Student: A tyrosine on one helix of the target, a DinB family protein from Enterobacterales, marks the site for this 66-residue minibinder.

Target: MRKPSDLLVTLMELKKFQEMAFYDLLLSAECDAVPEVLCSASYWLNHIHIVDKIFRAHLGGEVHGFTSTVSDDIPELQLLRQEATNSNDWLIAYAASLDADTASERIQFTFTDGAPGDMTREEILLHLLTHASYHLSTCSPSLEKNGLTIPPMLLTTMLSSSRSDSL

Starting binder: MSESLRLQVANAKEVRRYILSYGDDGGEEYANRVYRAFLAAAIDSASEQLREEGYTAQDFIDAVES

This is the structural model for those sequences.
């Protein structure tokens, strides 16, 4: 029988899979001809990363310094990709550390606008996946309009291509 | 319903099916709980976009259940 942490690990791997596929698309030579689309997608990738860092701080019981979830100061894309890789690897390891009891424990925090937050660890991880997936998919129409092929983003796609089938 | 919401619904359904594939007793209850939590998180993630596009929460529920 699989543990709840095994599911959460798989879901955080899906999040990383989706984001890295988009970073790799944006860093490809195909995007050299569409700088406006590249700039817009990079803005939302950075937003995903900022939100991830905020919630990682909440999950870790740490104080963060963010006052907003968006920034016009977008890092160079190769650097951003590396930082997002490191951040997603942290989330995967965090998910692996949970058991049923700790996954269900509530964390109380404050959103960047000052509103109170109260979510379980499991709910936070699900939010981070759906938040990232949402923003990546809102970028997709403009990429397709410019002739780019959107990477697959479904769970079954990741699982069917995985080399860790030794479950 | 926007493409991003359709993707999130498709993923919620796939996650539910993935859990059910374990064949464990009580797996249906857990799968349904995770499915509902996933949809709730998707609504939260999309709430600003839904308002900007003129959608209501009922529009989202209708699209998911059609």
């Amino acid at each position: 029988m699989r543990k709840p942490s095994d599911l959460l690990v798989t879901l955080m791997e899906l999040k990383k899979f989706q984001e890295m596929a988009f970073y790799d698309l944006l860093l490809s030579a195909e995007c050299d001809a569409v700088p406006e689309v590249l700039c817009s997608a990079s803005y939302w990738l950075n937003h995903i990363h900022i939100v991830d860092k905020i919630f990682r701080a909440h999950l870790g019981g740490e104080v963060h310094g963010f006052t907003s979830t968006v920034s016009d100061d977008i890092p160079e894309l190769q650097l951003l990709r590396q930082e997002a890789t490191n951040s997603n690897d942290w989330l995967i390891a965090y998910a692996a550390s949970l058991d049923a009891d700790t996954a269900s424990e509530r964390i109380q925090f404050t959103f960047t606008d000052g509103a109170p937050g109260d979510m379980t660890r499991e709910e936070i991880l699900l939010h981070l996946l759906t938040h990232a997936s949402y923003h990546l998919s809102t970028c997709s129409p403009s990429l397709e309009k410019n002739g780019l092929t959107i990477p697959p983003m479904l769970l079954t796609t990741m699982l069917s291509s995985s080399r860790s089938d030794s479950l | 319903m926007s493409e991003s919401l359709r993707l999130q619904v498709a993923n919620a359904k796939e996650v539910r099916r993935y859990i059910l594939s374990y064949g464990d007793d009580g797996g249906e209850e857990y799968a349904n709980r995770v499915y509902r939590a996933f949809l709730a998180a998707a609504i939260d993630s999309a709430s600003e976009q839904l308002r900007e596009e003129g959608y209501t929460a009922q529009d989202f529920i209708d699209a998911v259940e059609s």

Tutor: That is Tyr134. Every structure and change in binding here is predicted rather than measured. Each step makes substitutions in the best binder so far, called the reference.

Student: Ser4, in the binder's first helix, rests against that tyrosine. Is Ser4Leu likely to gain or lose affinity?

Tutor: Likely to lose it. The variant has no reliable modelled placement, so contacts cannot explain why.

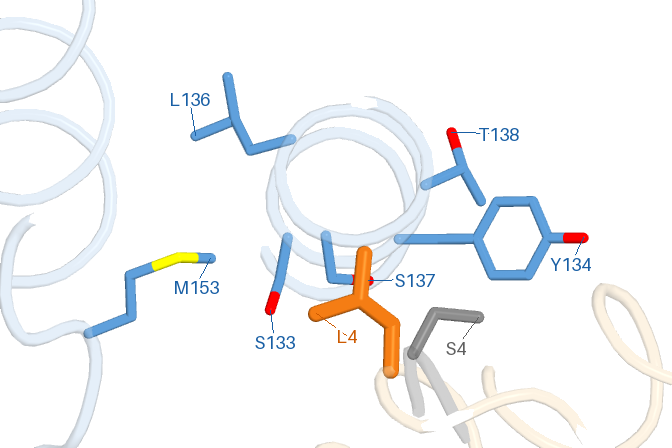
Ser4Leu is overlaid on the earlier pose near target Tyr134 and Ser137, with the old side chain gray, the new orange and target residues blue. Only one of the repeated predictions is pictured each time, with dashes for its possible hydrogen bonds; the text counts only contacts that most of the models share.

Student: Binder Leu7 meets target Met153 and Leu154, while second-helix Ala41 touches and hydrogen-bonds to target Thr130. Is Leu7His/Ala41Tyr beneficial, detrimental or neutral?

Tutor: Predicted to be detrimental. No dependable pose emerges. Tyrosine might crowd a close helix contact, or histidine might suit the greasy loop poorly.

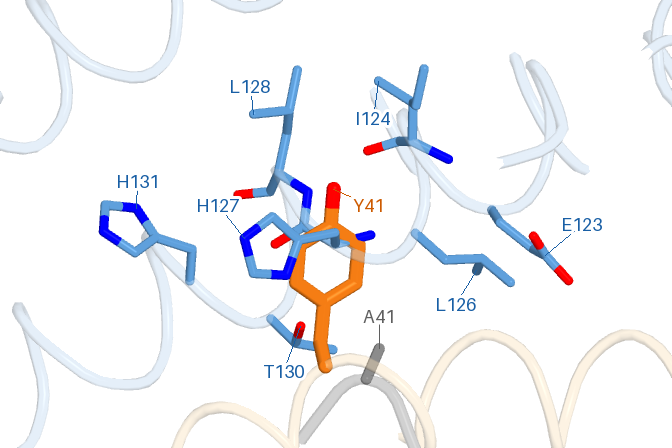
Ala41Tyr is overlaid on the earlier pose near target Leu126, His127 and Thr130.

Student: Second-helix Ala46 grazes target Tyr134. Does Ala46Ser favour binding or disfavour it?

Tutor: Neither, the prediction suggests. Serine makes no lasting contact, so its hydroxyl probably adds little. The starting design remains the reference.

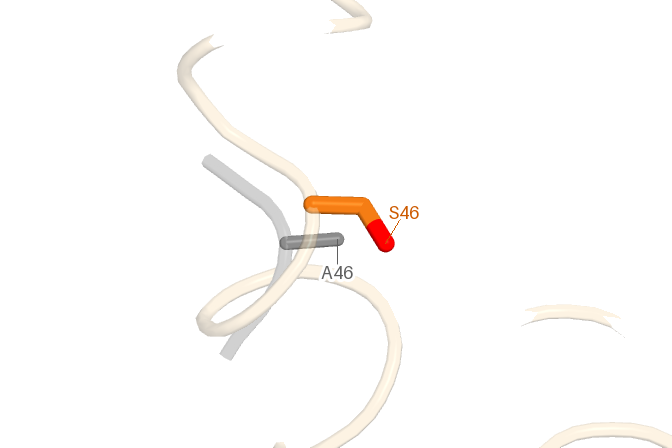
Ala46Ser is shown with no target residue close enough to draw.

Student: First-helix Tyr18 hydrogen-bonds to target Arg2 and lies against target Leu7, Thr10, Leu155 and Leu159. Third-helix Gln58 has no stable contact. Should Tyr18Leu/Gln58Glu gain or lose affinity?

Tutor: A large gain is predicted, making this the reference. Leu18 only brushes target Leu7 and Thr10, and Glu58 stays unengaged. Elsewhere, binder Ser4 and Gln8 gain hydrogen bonds, while Glu14 loses those to target Thr156. Smaller leucine may let the helix settle better, but neither substitution is tested alone.

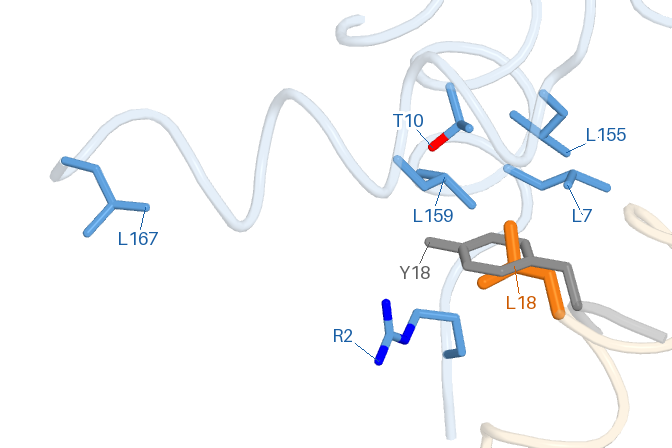
Tyr18Leu is shown with target Arg2, Leu7, Thr10 and Leu155.

Student: Leu18 has those light contacts, and second-helix Ala37 skims target Leu126. Which label fits Leu18Phe/Ala37Arg?

Tutor: Strongly detrimental, as computed. There is no trustworthy pose. An aromatic ring may fit position 18 poorly, consistent with the previous step, though arginine could equally be responsible.

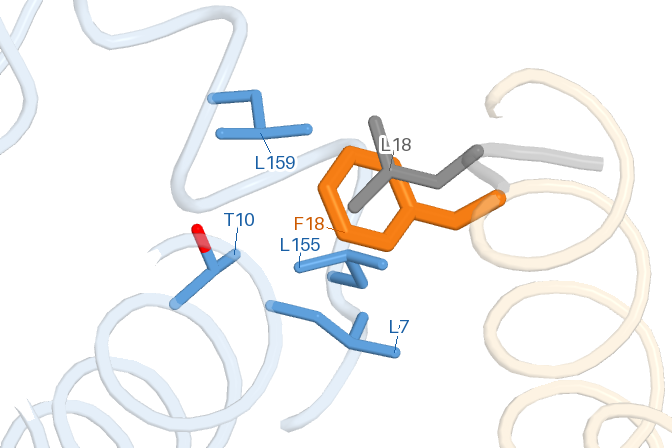
Leu18Phe is shown with target Leu7, Thr10, Leu155 and Leu159.

Student: Binder Leu7 touches target Met153 and Leu154. Asp24, late in the first helix, meets target Met1 and bonds to Arg2's backbone. Does Leu7Val/Asp24Phe favour binding?

Tutor: It is predicted to disfavour it. Val7 keeps only Met153, Phe24 just grazes target Leu7, and hydrogen bonds to target Thr130 and Ser137 disappear. Shorter reach and lost polar contacts may both contribute.

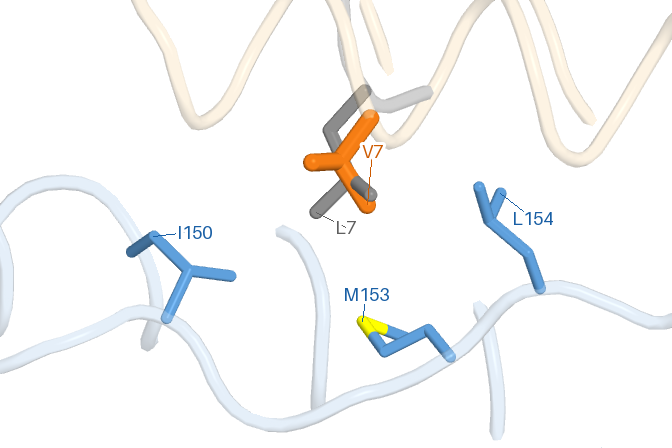
Leu7Val is shown with target Ile150, Met153 and Leu154.

Student: First-helix Ala10 brushes target Leu154, and binder Ala46 now sits against Tyr134. Would Ala10Phe/Ala46Val raise or lower affinity?

Tutor: A large drop is expected. Both new residues lean on those same partners, but binder Ser4 loses its bond to target Ser137, and binder Asn11 its packing against Leu154. Added bulk may disturb neighbouring contacts.

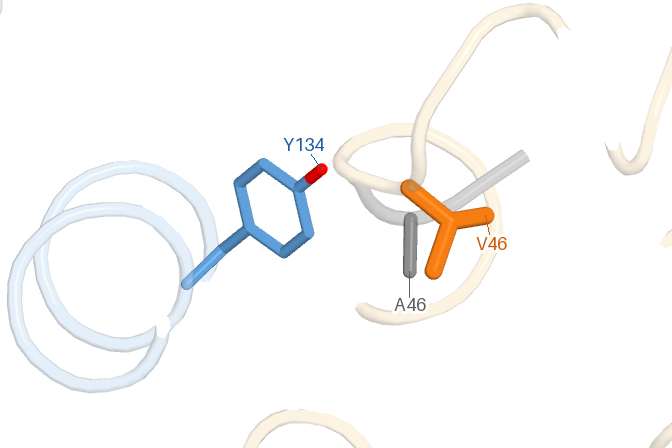
Ala46Val is shown beside target Tyr134.

Student: First-helix Asn11 bonds to the backbone of target Met153 and Leu155, while binder Asp24 holds Met1 and Arg2. How would you label Asn11Ile/Asp24Trp?

Tutor: Neutral in the prediction, so the reference stays. Ile11 makes only glancing contacts, whereas Trp24 keeps the backbone bond and lies along target Arg2, Lys3 and Pro4. A loss and a gain may cancel.

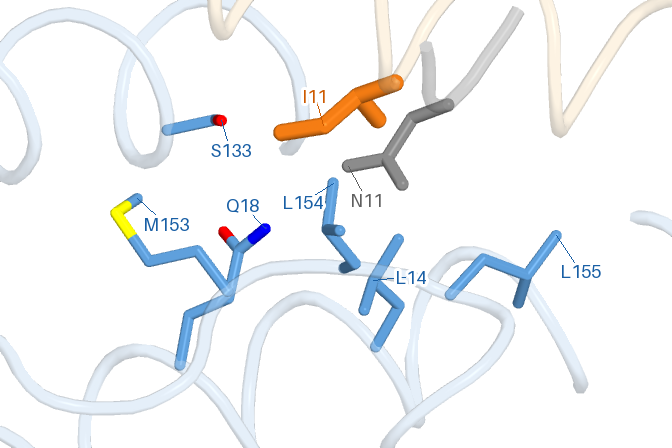
Asn11Ile is shown with target Leu14, Gln18, Ser133 and Met153.

Student: First-helix Val15 scarcely reaches target Leu7, Leu11 and Leu155, and third-helix Ala63 has no regular partner. Does Val15Ile/Ala63Glu help binding or hinder it?

Tutor: It greatly helps predicted binding and becomes the reference. Ile15 nestles against target Leu11 and Leu14, while Glu63 makes no lasting contact. Isoleucine's extra carbon plausibly fills a hydrophobic gap, though the added charge could also matter.

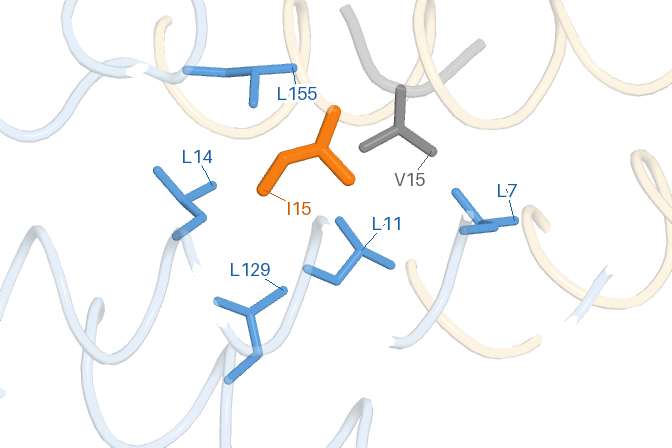
Val15Ile is shown among target Leu7, Leu11, Leu14 and Leu155.

Student: First-helix Gln8 now rests on target Tyr134 and Ser137. Is Gln8Phe likely to gain or lose affinity?

Tutor: Likely neither; modelled affinity holds, and glutamine stays. Phe8 contacts target Ser133 and Tyr134, apparently an even trade.

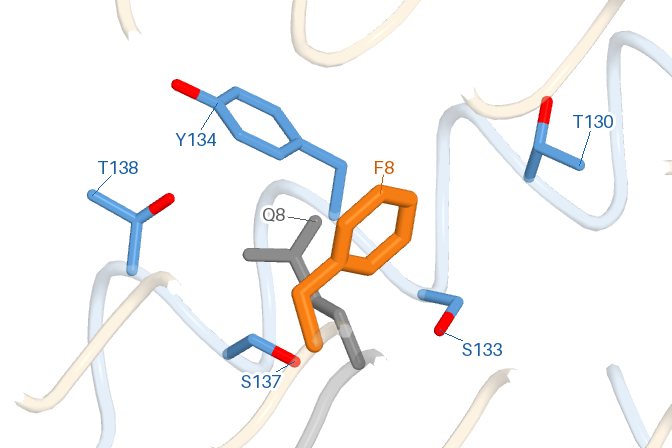
Gln8Phe is shown with target Ser133, Tyr134 and Ser137.

Student: First-helix Glu3 sits near the like charge of target Glu144, and binder Ala46 touches Tyr134. Is Glu3Met/Ala46Glu beneficial, detrimental or neutral?

Tutor: Predicted to be highly detrimental. Met3 reaches target Pro141 and Glu46 still meets Tyr134, but the binder shifts and Ile15 loses target Leu14. As with valine, position 46 may tolerate a larger residue poorly, although both cases involve a second substitution.

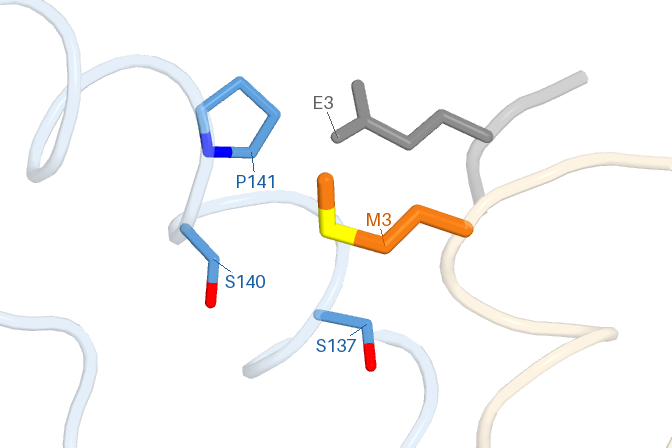
Glu3Met is shown with target Ser137, Ser140 and Pro141.

Student: First-helix Tyr22 lies against target Arg2, Asp6 and Leu7, bonding to that leucine's backbone. Second-helix Phe38 covers target Thr130. Does Tyr22Val/Phe38Leu favour binding?

Tutor: It sharply disfavours computed binding. The pose moves, Val22 hardly reaches target Met1, and Leu38 meets target Leu126. Losing either ring could remove support for the original placement.

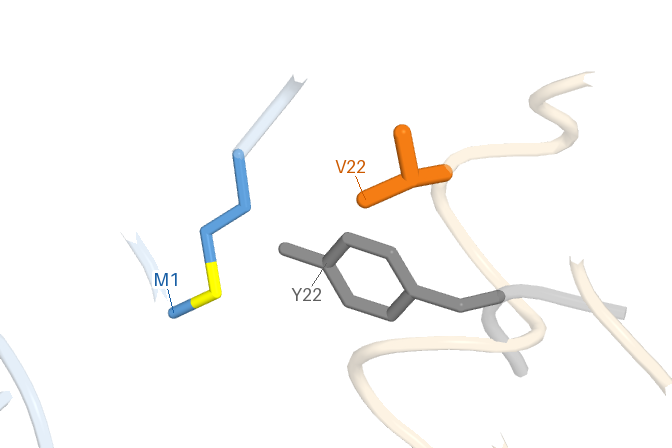
Tyr22Val is shown beside target Met1.

Student: First-helix Glu14 currently bonds to the backbone of target Leu155 and Thr156, and to the threonine's side chain. Tyr22 is as before. Should Glu14Tyr/Tyr22Leu gain or lose affinity?

Tutor: A large loss is predicted. Tyr14 merely rests on Leu155. Leu22 contacts target Arg2, Leu7 and Thr10, but lacks tyrosine's bond to Leu7. Packing probably fails to replace the missing hydrogen bonds.

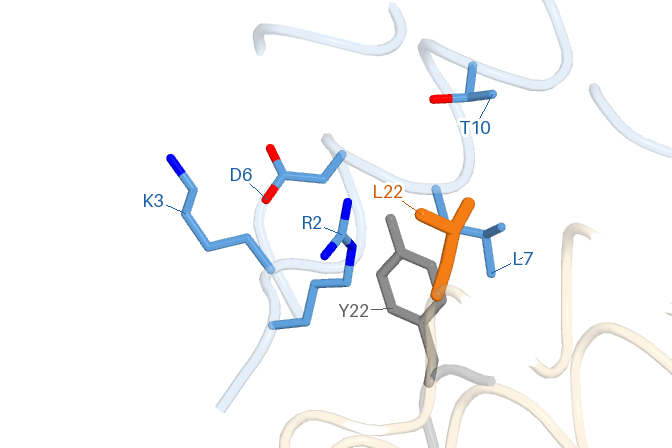
Tyr22Leu is shown with target Arg2, Leu7 and Thr10.

Student: Starting from those same contacts, which label suits Glu14Asn/Tyr22Arg?

Tutor: Detrimental, by prediction. The binder shifts, Asn14 touches target Leu155 and Thr156 without hydrogen bonds, and Arg22 only skims the target. Polarity alone seems insufficient; reach and shape may matter too.

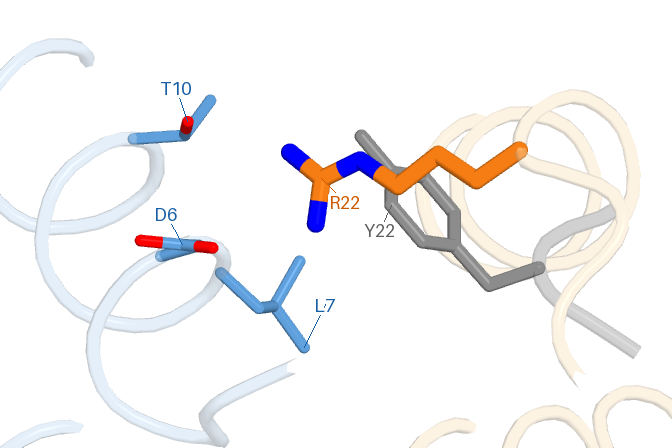
Tyr22Arg is shown with target Asp6, Leu7 and Thr10.

Student: With Glu14 bonded to target Leu155 and Thr156, and Phe38 against Thr130, does Glu14Thr/Phe38Thr favour binding or disfavour it?

Tutor: It is expected to disfavour it greatly. Thr14 touches both partners without the bonds, Thr38 grazes target Leu126 and Thr130, and the pose changes. Threonine may be too short at either position.

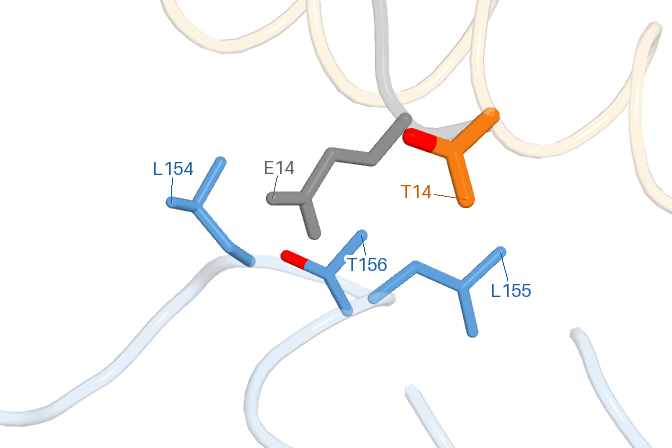
Glu14Thr is shown with target Leu154, Leu155 and Thr156.

Student: Gly26, at the far end of the first helix, has no persistent target contact. Is Gly26Leu likely to gain or lose affinity?

Tutor: It is predicted to gain, and becomes the reference. Leu26 settles against target Lys3 and Pro4, and binder Asp25 picks up packing against target Arg2. This substitution acts alone, probably by supplying nonpolar surface where glycine offers no side chain.

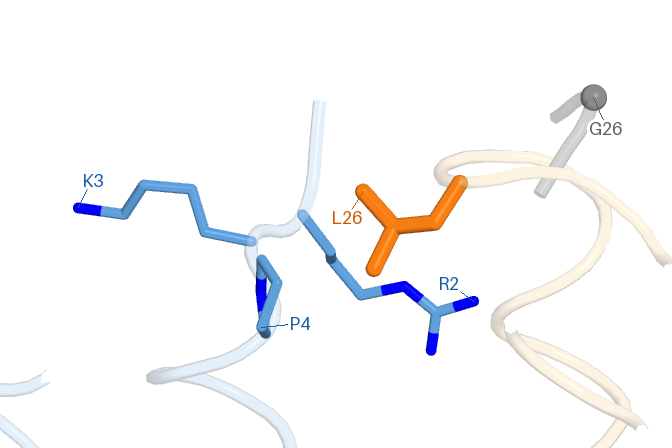
Gly26Leu is shown with target Arg2, Lys3 and Pro4.

Student: Which design comes out best overall?

Tutor: The one carrying Val15Ile/Tyr18Leu/Gly26Leu/Gln58Glu/Ala63Glu. Its interface is confidently modelled, and its predicted binding is far better than the starting design's.

Final binder: MSESLRLQVANAKEIRRLILSYGDDLGEEYANRVYRAFLAAAIDSASEQLREEGYTAEDFIDEVES

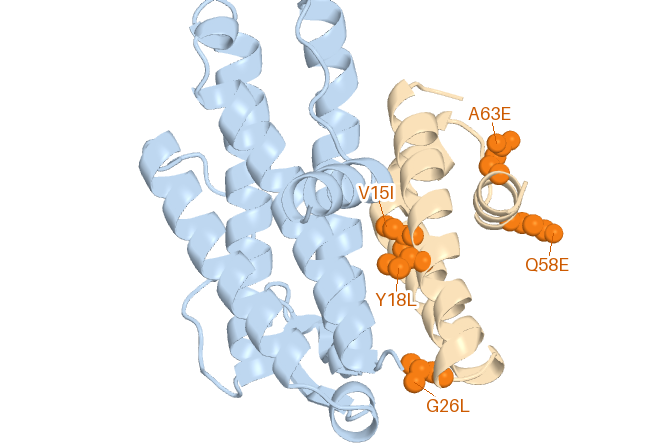
The final complex shows the target in pale blue and the binder in pale orange, with side chains that differ from the start as orange spheres.

Student: So what does this target want from a binder?

Tutor: The predictions favour aliphatic side chains along the first helix: Ile15 and Leu18 against the target's leucine-rich patch, and Leu26 against its Lys3 and Pro4. They also favour keeping Glu14 to hydrogen-bond around target Thr156, and Tyr22 to combine packing with a hydrogen bond. On the second helix, Phe38, Ala41, Ser45 and a small residue at 46 line the target's Thr130 and Tyr134.

They disfavour leucine at binder position 4 and, on the less certain evidence of paired substitutions, rings at 18, bulk at 41 or 46, and replacing binder Leu7, Glu14, Tyr22 or Phe38. Extra hydrophobic surface seems most useful where it fills a gap and leaves the anchoring residues in place.